Nanobody variants against a CSD domain-containing protein

Target, a CSD domain-containing protein: MSTTTGTVKWFNDEKGFGFIAQENGGPDVFAHFRQITGDGFKTLTEGQRVEFTVTQGQKGPQAEDIRPL

Starting nanobody, numbered sequentially along the chain: QVQLVETGGGLVQPGGSLRLSCAASGFILSGHAHGWARQVPGKGLEWVSRIWTEGDEYYQDSVKGRFTISRDNAKSTVYLQMNSLKPEDTAVYYCAKRQKVGGKKGMLWGQGTQVTVSS

Here is the predicted structure of the unmutated complex.
Amino acid sequence: MSTTTGTVKWFNDEKGFGFIAQENGGPDVFAHFRQITGDGFKTLTEGQRVEFTVTQGQKGPQAEDIRPL
Amino acid sequence: QVQLVETGGGLVQPGGSLRLSCAASGFILSGHAHGWARQVPGKGLEWVSRIWTEGDEYYQDSVKGRFTISRDNAKSTVYLQMNSLKPEDTAVYYCAKRQKVGGKKGMLWGQGTQVTVSS
Repeated sequence: MSTTTGTVKWFNDEKGFGFIAQENGGPDVFAHFRQITGDGFKTLTEGQRVEFTVTQGQKGPQAEDIRPL
Repeated sequence: QVQLVETGGGLVQPGGSLRLSCAASGFILSGHAHGWARQVPGKGLEWVSRIWTEGDEYYQDSVKGRFTISRDNAKSTVYLQMNSLKPEDTAVYYCAKRQKVGGKKGMLWGQGTQVTVSS
């Protein structure tokens, strides 16, 4: 299972989730604050580059182990 | 006028408990995520816990199982229940939320409340 990279499309900091656009194409992936690695404020910013693993969730593709770059 | 005011700090022995309160005014509490951060002596500011509008909670690893964040929308107050306190929890605790000014994102902080855990 290799990681991929993408750019945060939007993230709602009040609700704790958003979407990432994959760098090399493919569908946008769901990003939940619990998947952001490490301790901290647990937020992402529109335009931020991130590394993550894509998995298939019940409602479509989602990001796991999201690491800001 | 938008404001957060922390209360409930104090001196407590190891193993003790405290409940911090963050009274909010000038906005609707339930429309915002809220967080607690602490300033540990000799170290930088670190995030302790957050609660999002959907009710999801986050705790840093060092406080999981000991601290509980909650909110009471009717009282416009966010709480941090701190159990099994340790000397390393000694810090000034601040509550915070996102604040928009002219459409730009910033943070609203309270003035802080001191928690001291010592024999």

All structures and binding effects described here are computed predictions, not measurements.

1. What does W52Y/E57L, in the nanobody's CDR2, do to binding? Prediction: It is expected to hurt, so the starting design remains the parent sequence. Binder Trp52 hydrogen-bonds to the backbone of target Asp13 and lies against Glu14, Lys15, Gly16, Phe33 and Lys42. The smaller tyrosine keeps only Lys15, Gly16 and Phe33, and binder Arg50 loses its bonds to target Asp13 and Phe41. Leu57 retains a backbone hydrogen bond to target Arg34, making Tyr52 the likelier cause.

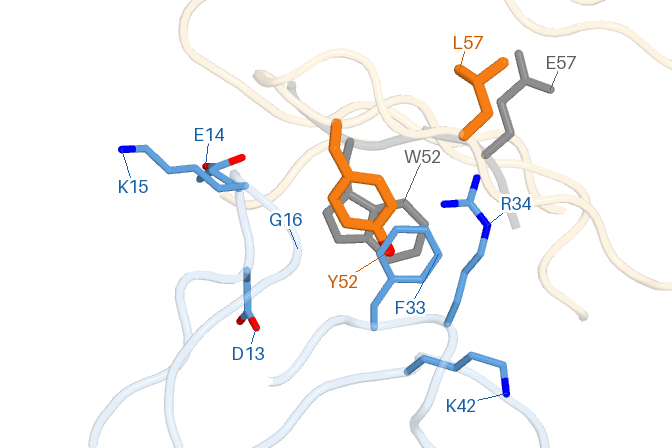
W52Y/E57L near target Asp13, Phe33 and Arg34, with old side chains gray, new ones orange and target residues blue. Only one of the repeated predictions is pictured each time, with dashes for its possible hydrogen bonds; a bond that most other predictions lack is treated as absent in the text.

2. How does R50L/Y59G, also in CDR2, fare? Prediction: Predicted affinity decreases sharply, and no reliable complex emerges. Binder Arg50 normally forms a salt bridge with target Asp13, rests against target Phe41 and hydrogen-bonds to its backbone. Leucine cannot supply those polar bonds. Binder Tyr59 only grazes target Asp39, though glycine there could loosen the fold.

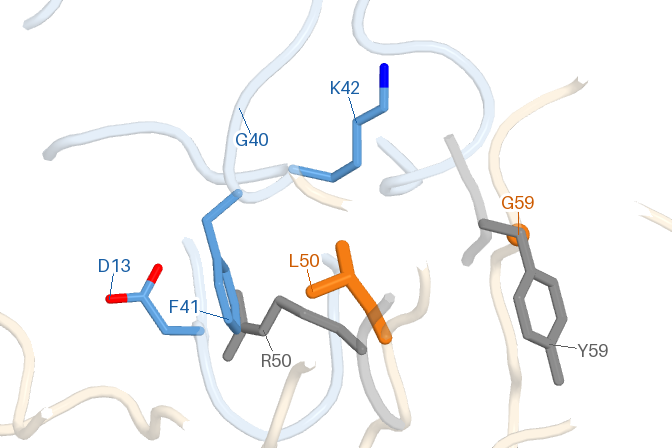
R50L/Y59G with target Asp13, Gly40, Phe41 and Lys42.

3. What if G31E/D56E places glutamates in CDR1 and CDR2? Prediction: The pair is predicted to boost binding and becomes the parent sequence. Like the aspartate before it, binder Glu56 contacts target Phe33 and pairs with Arg34, but it adds a hydrogen bond to the target's His32. Binder position 31 just brushes target Glu14 before and after. The added bond may contribute, although neither mutation is tested alone.

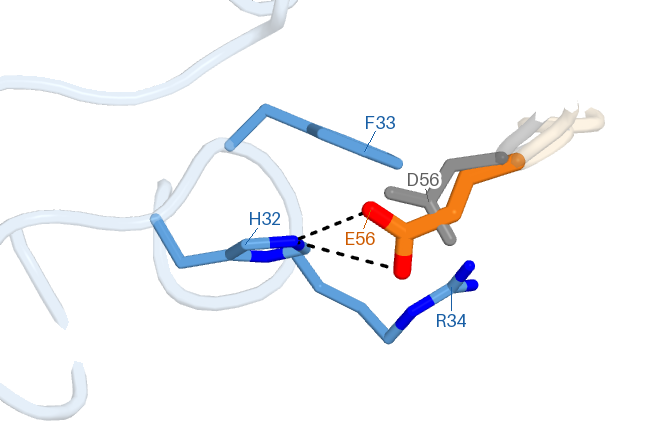
D56E with target His32, Phe33 and Arg34.

4. What follows from W52Y/E56D in CDR2? Prediction: Predicted affinity decreases greatly. Tyr52 again gives up tryptophan's contacts with target Asp13 and Lys42, and binder Arg50 again loses both polar bonds. Binder Asp56 keeps all of glutamate's contacts here, including target His32, so that hydrogen bond does not strictly need the longer side chain.

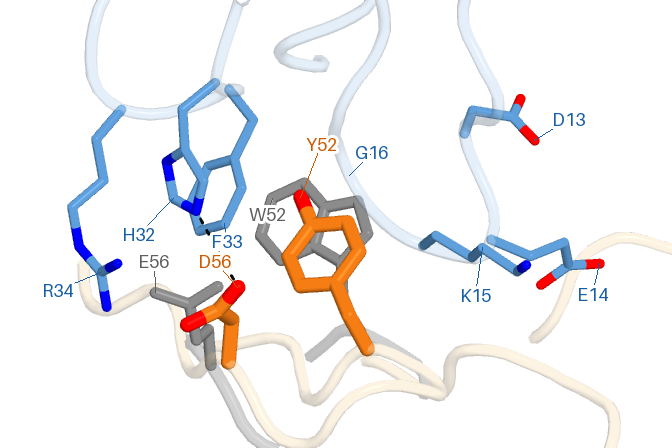
W52Y/E56D with target Asp13, Glu14, His32, Phe33 and Arg34.

5. Does H34M/K100E, in CDR1 and CDR3, make a difference? Prediction: It is expected to help, and both mutations join the parent sequence. Neither position has a lasting contact with the target before or after, so contacts do not explain the gain. An effect on loop support or overall charge is possible.

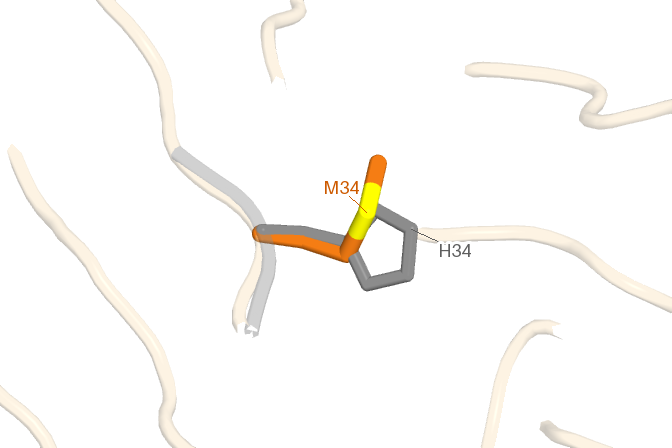
H34M, with no target residue close enough to be drawn.

6. How does E31K/W52M, in CDR1 and CDR2, compare? Prediction: It is predicted to diminish binding severely, with no dependable placement on the target. Flexible methionine replaces the broad ring that spans target Glu14 to Gly16 and Phe33, probably sacrificing much of that fit. The charge reversal at binder position 31 lies at the edge of the interface, but its share cannot be separated.

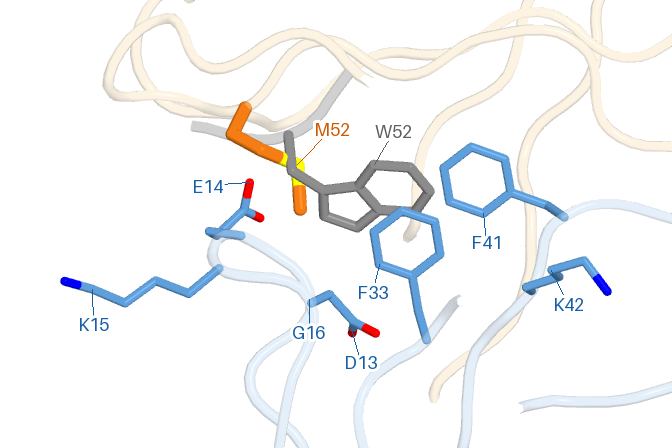
W52M with target Glu14, Lys15, Gly16 and Phe33.

7. What about W52N/Y59V in CDR2? Prediction: Predicted affinity decreases steeply, and the bound arrangement is uncertain. Small, polar asparagine seems ill suited to covering the surface that binder Trp52 occupies. Binder Tyr59 hardly meets the target, so any cost of valine there is probably indirect.

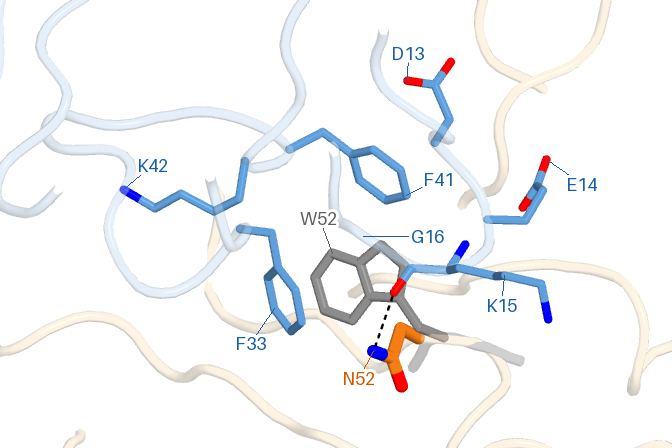
W52N with target Asp13 to Gly16, Phe33 and Lys42.

8. What happens when T53K/Y58E adds two charges to CDR2? Prediction: The variant is expected to hurt badly, and it yields no trustworthy complex. In the parent sequence, binder Thr53 makes two hydrogen bonds to the backbone of target Glu14. Binder Tyr58 hydrogen-bonds to target Asp39 and the Gly40 backbone while leaning on Asp39 and Lys42. Lysine may crowd the first site, and glutamate may repel Asp39 at the second.

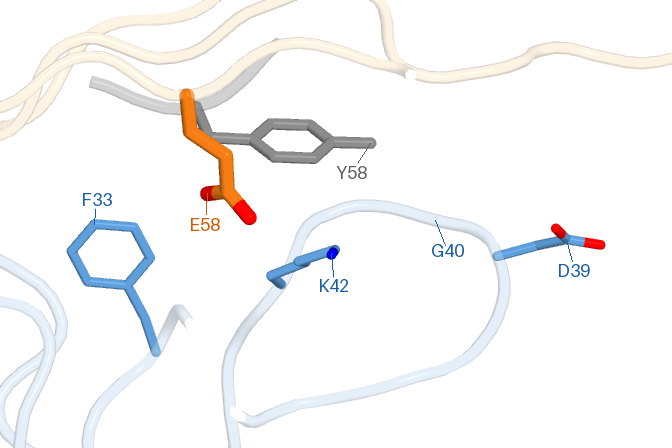
Y58E with target Phe33, Asp39, Gly40 and Lys42.

9. How do the smaller CDR2 side chains of R50N/T53S perform? Prediction: They are predicted to diminish binding greatly. Ser53 preserves threonine's contacts with target Glu14. Asn50 still engages target Phe41 but lacks arginine's salt bridge to Asp13, and binder Tyr58 lets go of target Asp39 and Gly40. New contacts, including a salt bridge from binder Lys105 to Asp13, apparently fail to compensate. The pattern points toward R50N without isolating it.

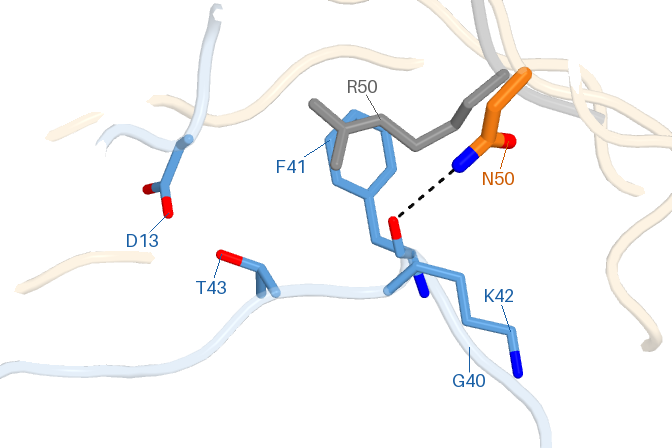
R50N with target Asp13, Gly40, Phe41 and Lys42.

10. What is the effect of H32Q/R98W, in the binder's CDR1 and CDR3? Prediction: Predicted affinity decreases markedly, with no clear binding mode. The binder's His32 ordinarily touches and hydrogen-bonds to target Glu14, while its Arg98 provides a second salt bridge to target Asp13. Bulky, neutral tryptophan cannot replace that charge pair, and glutamine may also fit Glu14 less well.

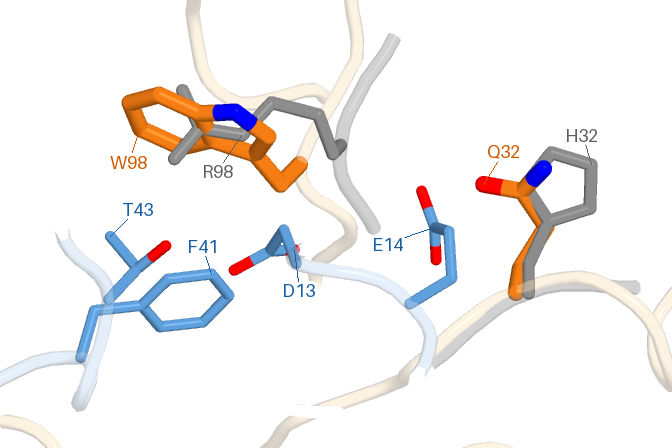
H32Q/R98W with target Asp13, Glu14, Phe41 and Thr43.

11. Where does R50Y/Y58K in CDR2 lead? Prediction: It is expected to hurt a great deal, and the nanobody cannot be placed with confidence. Tyr50 removes a positive charge facing target Asp13. Lys58 could in principle pair with target Asp39, but it lacks the ring and hydroxyl that fit against that loop. Either loss could matter.

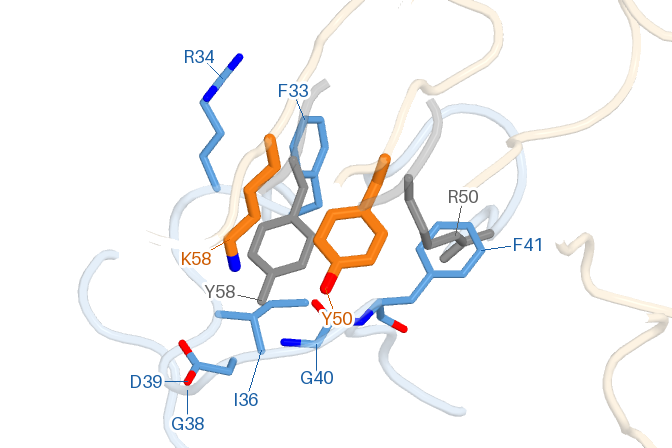
R50Y/Y58K with target Phe33, Asp39, Gly40 and Phe41.

12. And R50F/R98D, spanning CDR2 and CDR3? Prediction: This pair is predicted to diminish binding drastically, leaving the geometry of the complex unresolved. Both binder arginines that pair with target Asp13 are gone, and one becomes an acid. Lost attraction and added repulsion are a plausible explanation.

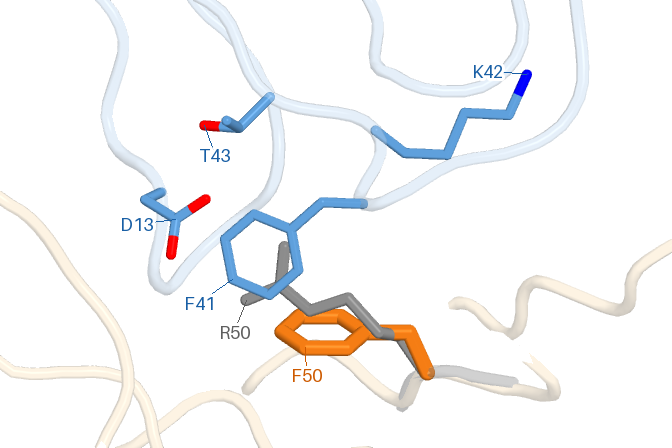
R50F, laid onto the earlier design's pose, with target Asp13, Phe41, Lys42 and Thr43.

13. What does the single CDR3 mutation M107L do? Prediction: Predicted affinity decreases, so binder Met107 stays. Both side chains rest against target Phe41, and the contacts show no reason for the difference. Unbranched methionine may adapt to the ring better than leucine does.

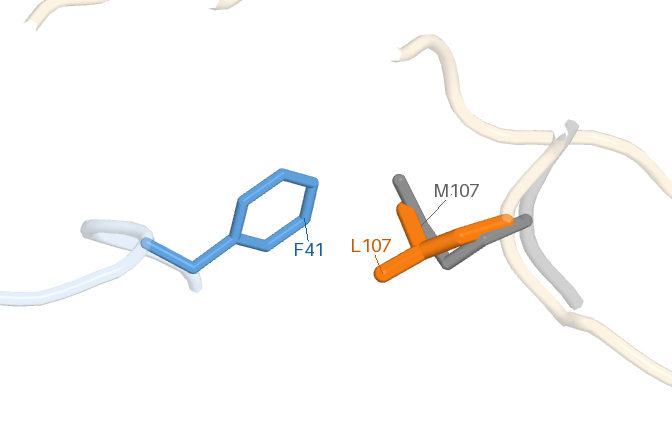
M107L with target Phe41.

14. What does the single CDR2 mutation E54T do? Prediction: Predicted affinity increases, and Thr54 enters the parent sequence. Threonine lies against target Lys15 as glutamate did, while binder Glu56 loses its salt bridge to target Arg34. These contacts do not account for the gain. Glutamate made no salt bridge with Lys15, so a compact, neutral side chain may serve the position at lower cost.

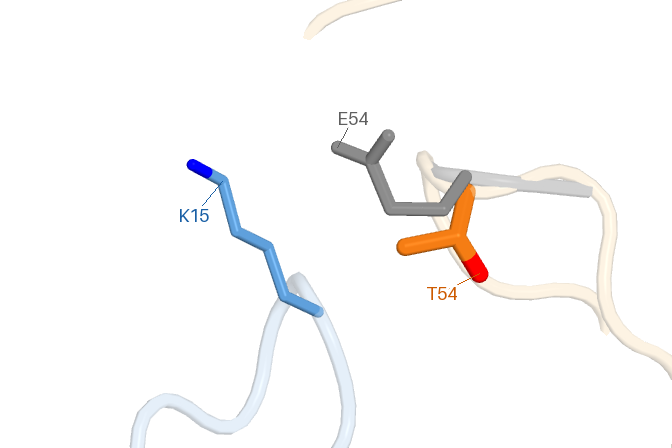
E54T with target Lys15.

15. How does I28T/W52F, in CDR1 and CDR2, fare? Prediction: Predicted affinity is about unchanged, and the parent sequence is kept. Binder position 28 has no persistent target contact either way. Phe52 still covers target Glu14, Lys15, Gly16 and Phe33, but loses Lys42 and the hydrogen bond to the Asp13 backbone. Binder Arg50 trades its salt bridge for a bond to that backbone, and binder Tyr58 gains target Phe33, perhaps offsetting the losses.

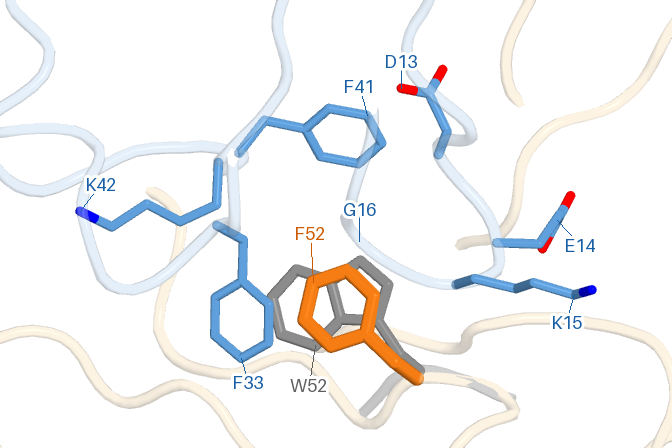
W52F with target Asp13 to Gly16, Phe33 and Lys42.

16. What comes of W52L alone in CDR2? Prediction: It is expected to hurt severely, and no convincing complex forms. Here the loss belongs to binder position 52 alone. Hydrophobicity seems insufficient, since the surface formed by target Glu14 to Gly16 and Phe33 appears to need a flat ring.

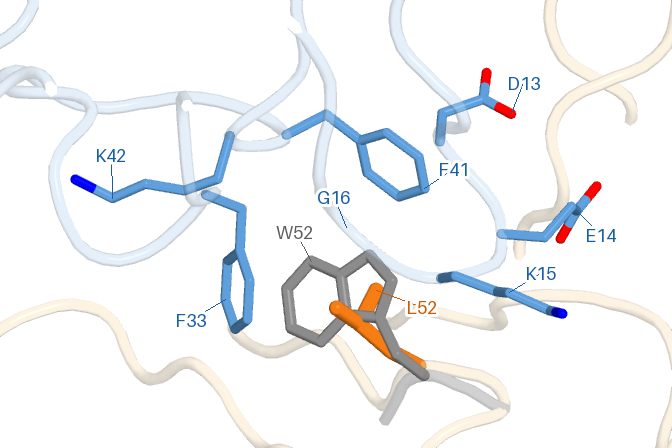
W52L with target Glu14, Lys15, Gly16 and Phe33.

17. What comes of W52F alone in CDR2? Prediction: Expected binding holds roughly steady, and Trp52 is retained. The ring keeps the same four target contacts as in variant 15, Arg50 again switches to the backbone of target Asp13, and in both variants binder His32 releases target Glu14. Tryptophan's hydrogen bond therefore looks dispensable. Unlike the Tyr52 variants, both Phe52 variants preserve Arg50's bond to the target Phe41 backbone, hinting that tyrosine's hydroxyl disturbs this site.

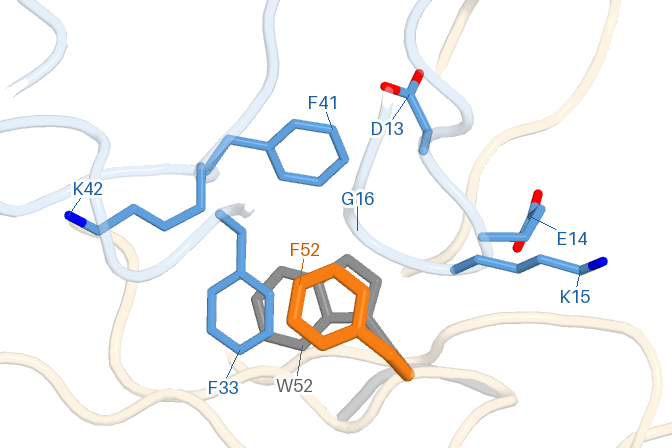
W52F with target Asp13 to Gly16, Phe33 and Phe41.

The best design overall carries G31E/H34M/E54T/D56E/K100E and is predicted to bind far better than the starting nanobody, with a confidently modelled interface.

Final sequence: QVQLVETGGGLVQPGGSLRLSCAASGFILSEHAMGWARQVPGKGLEWVSRIWTTGEEYYQDSVKGRFTISRDNAKSTVYLQMNSLKPEDTAVYYCAKRQEVGGKKGMLWGQGTQVTVSS

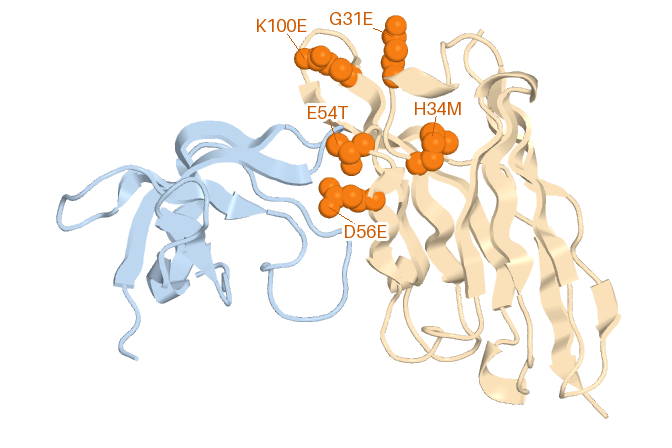
The whole final complex, with the target pale blue, the binder pale orange and side chains that differ from the start as orange spheres.

What does this target want from a binder? The predictions favor an interface centred on CDR2 that grips the target's Asp13 to Gly16 and Asp39 to Lys42 stretches, along with Phe33. Binder position 52 does best with tryptophan or phenylalanine. Binder Arg50 and Arg98 supply positive charge to target Asp13, while binder His32 and Thr53 hydrogen-bond to target Glu14 and binder Tyr58 to target Asp39 and Gly40, although these five are tested only in paired mutations. Target Phe41 is met by the binder's framework Trp47, its Arg50 and its Met107, where methionine is preferred to leucine.

The predictions also favor threonine over glutamate at binder position 54, and the pairs G31E/D56E and H34M/K100E. They argue against leucine at position 52 and, on evidence from paired mutations, against methionine, asparagine or tyrosine there, a charged residue at position 58, or the removal of either arginine facing target Asp13.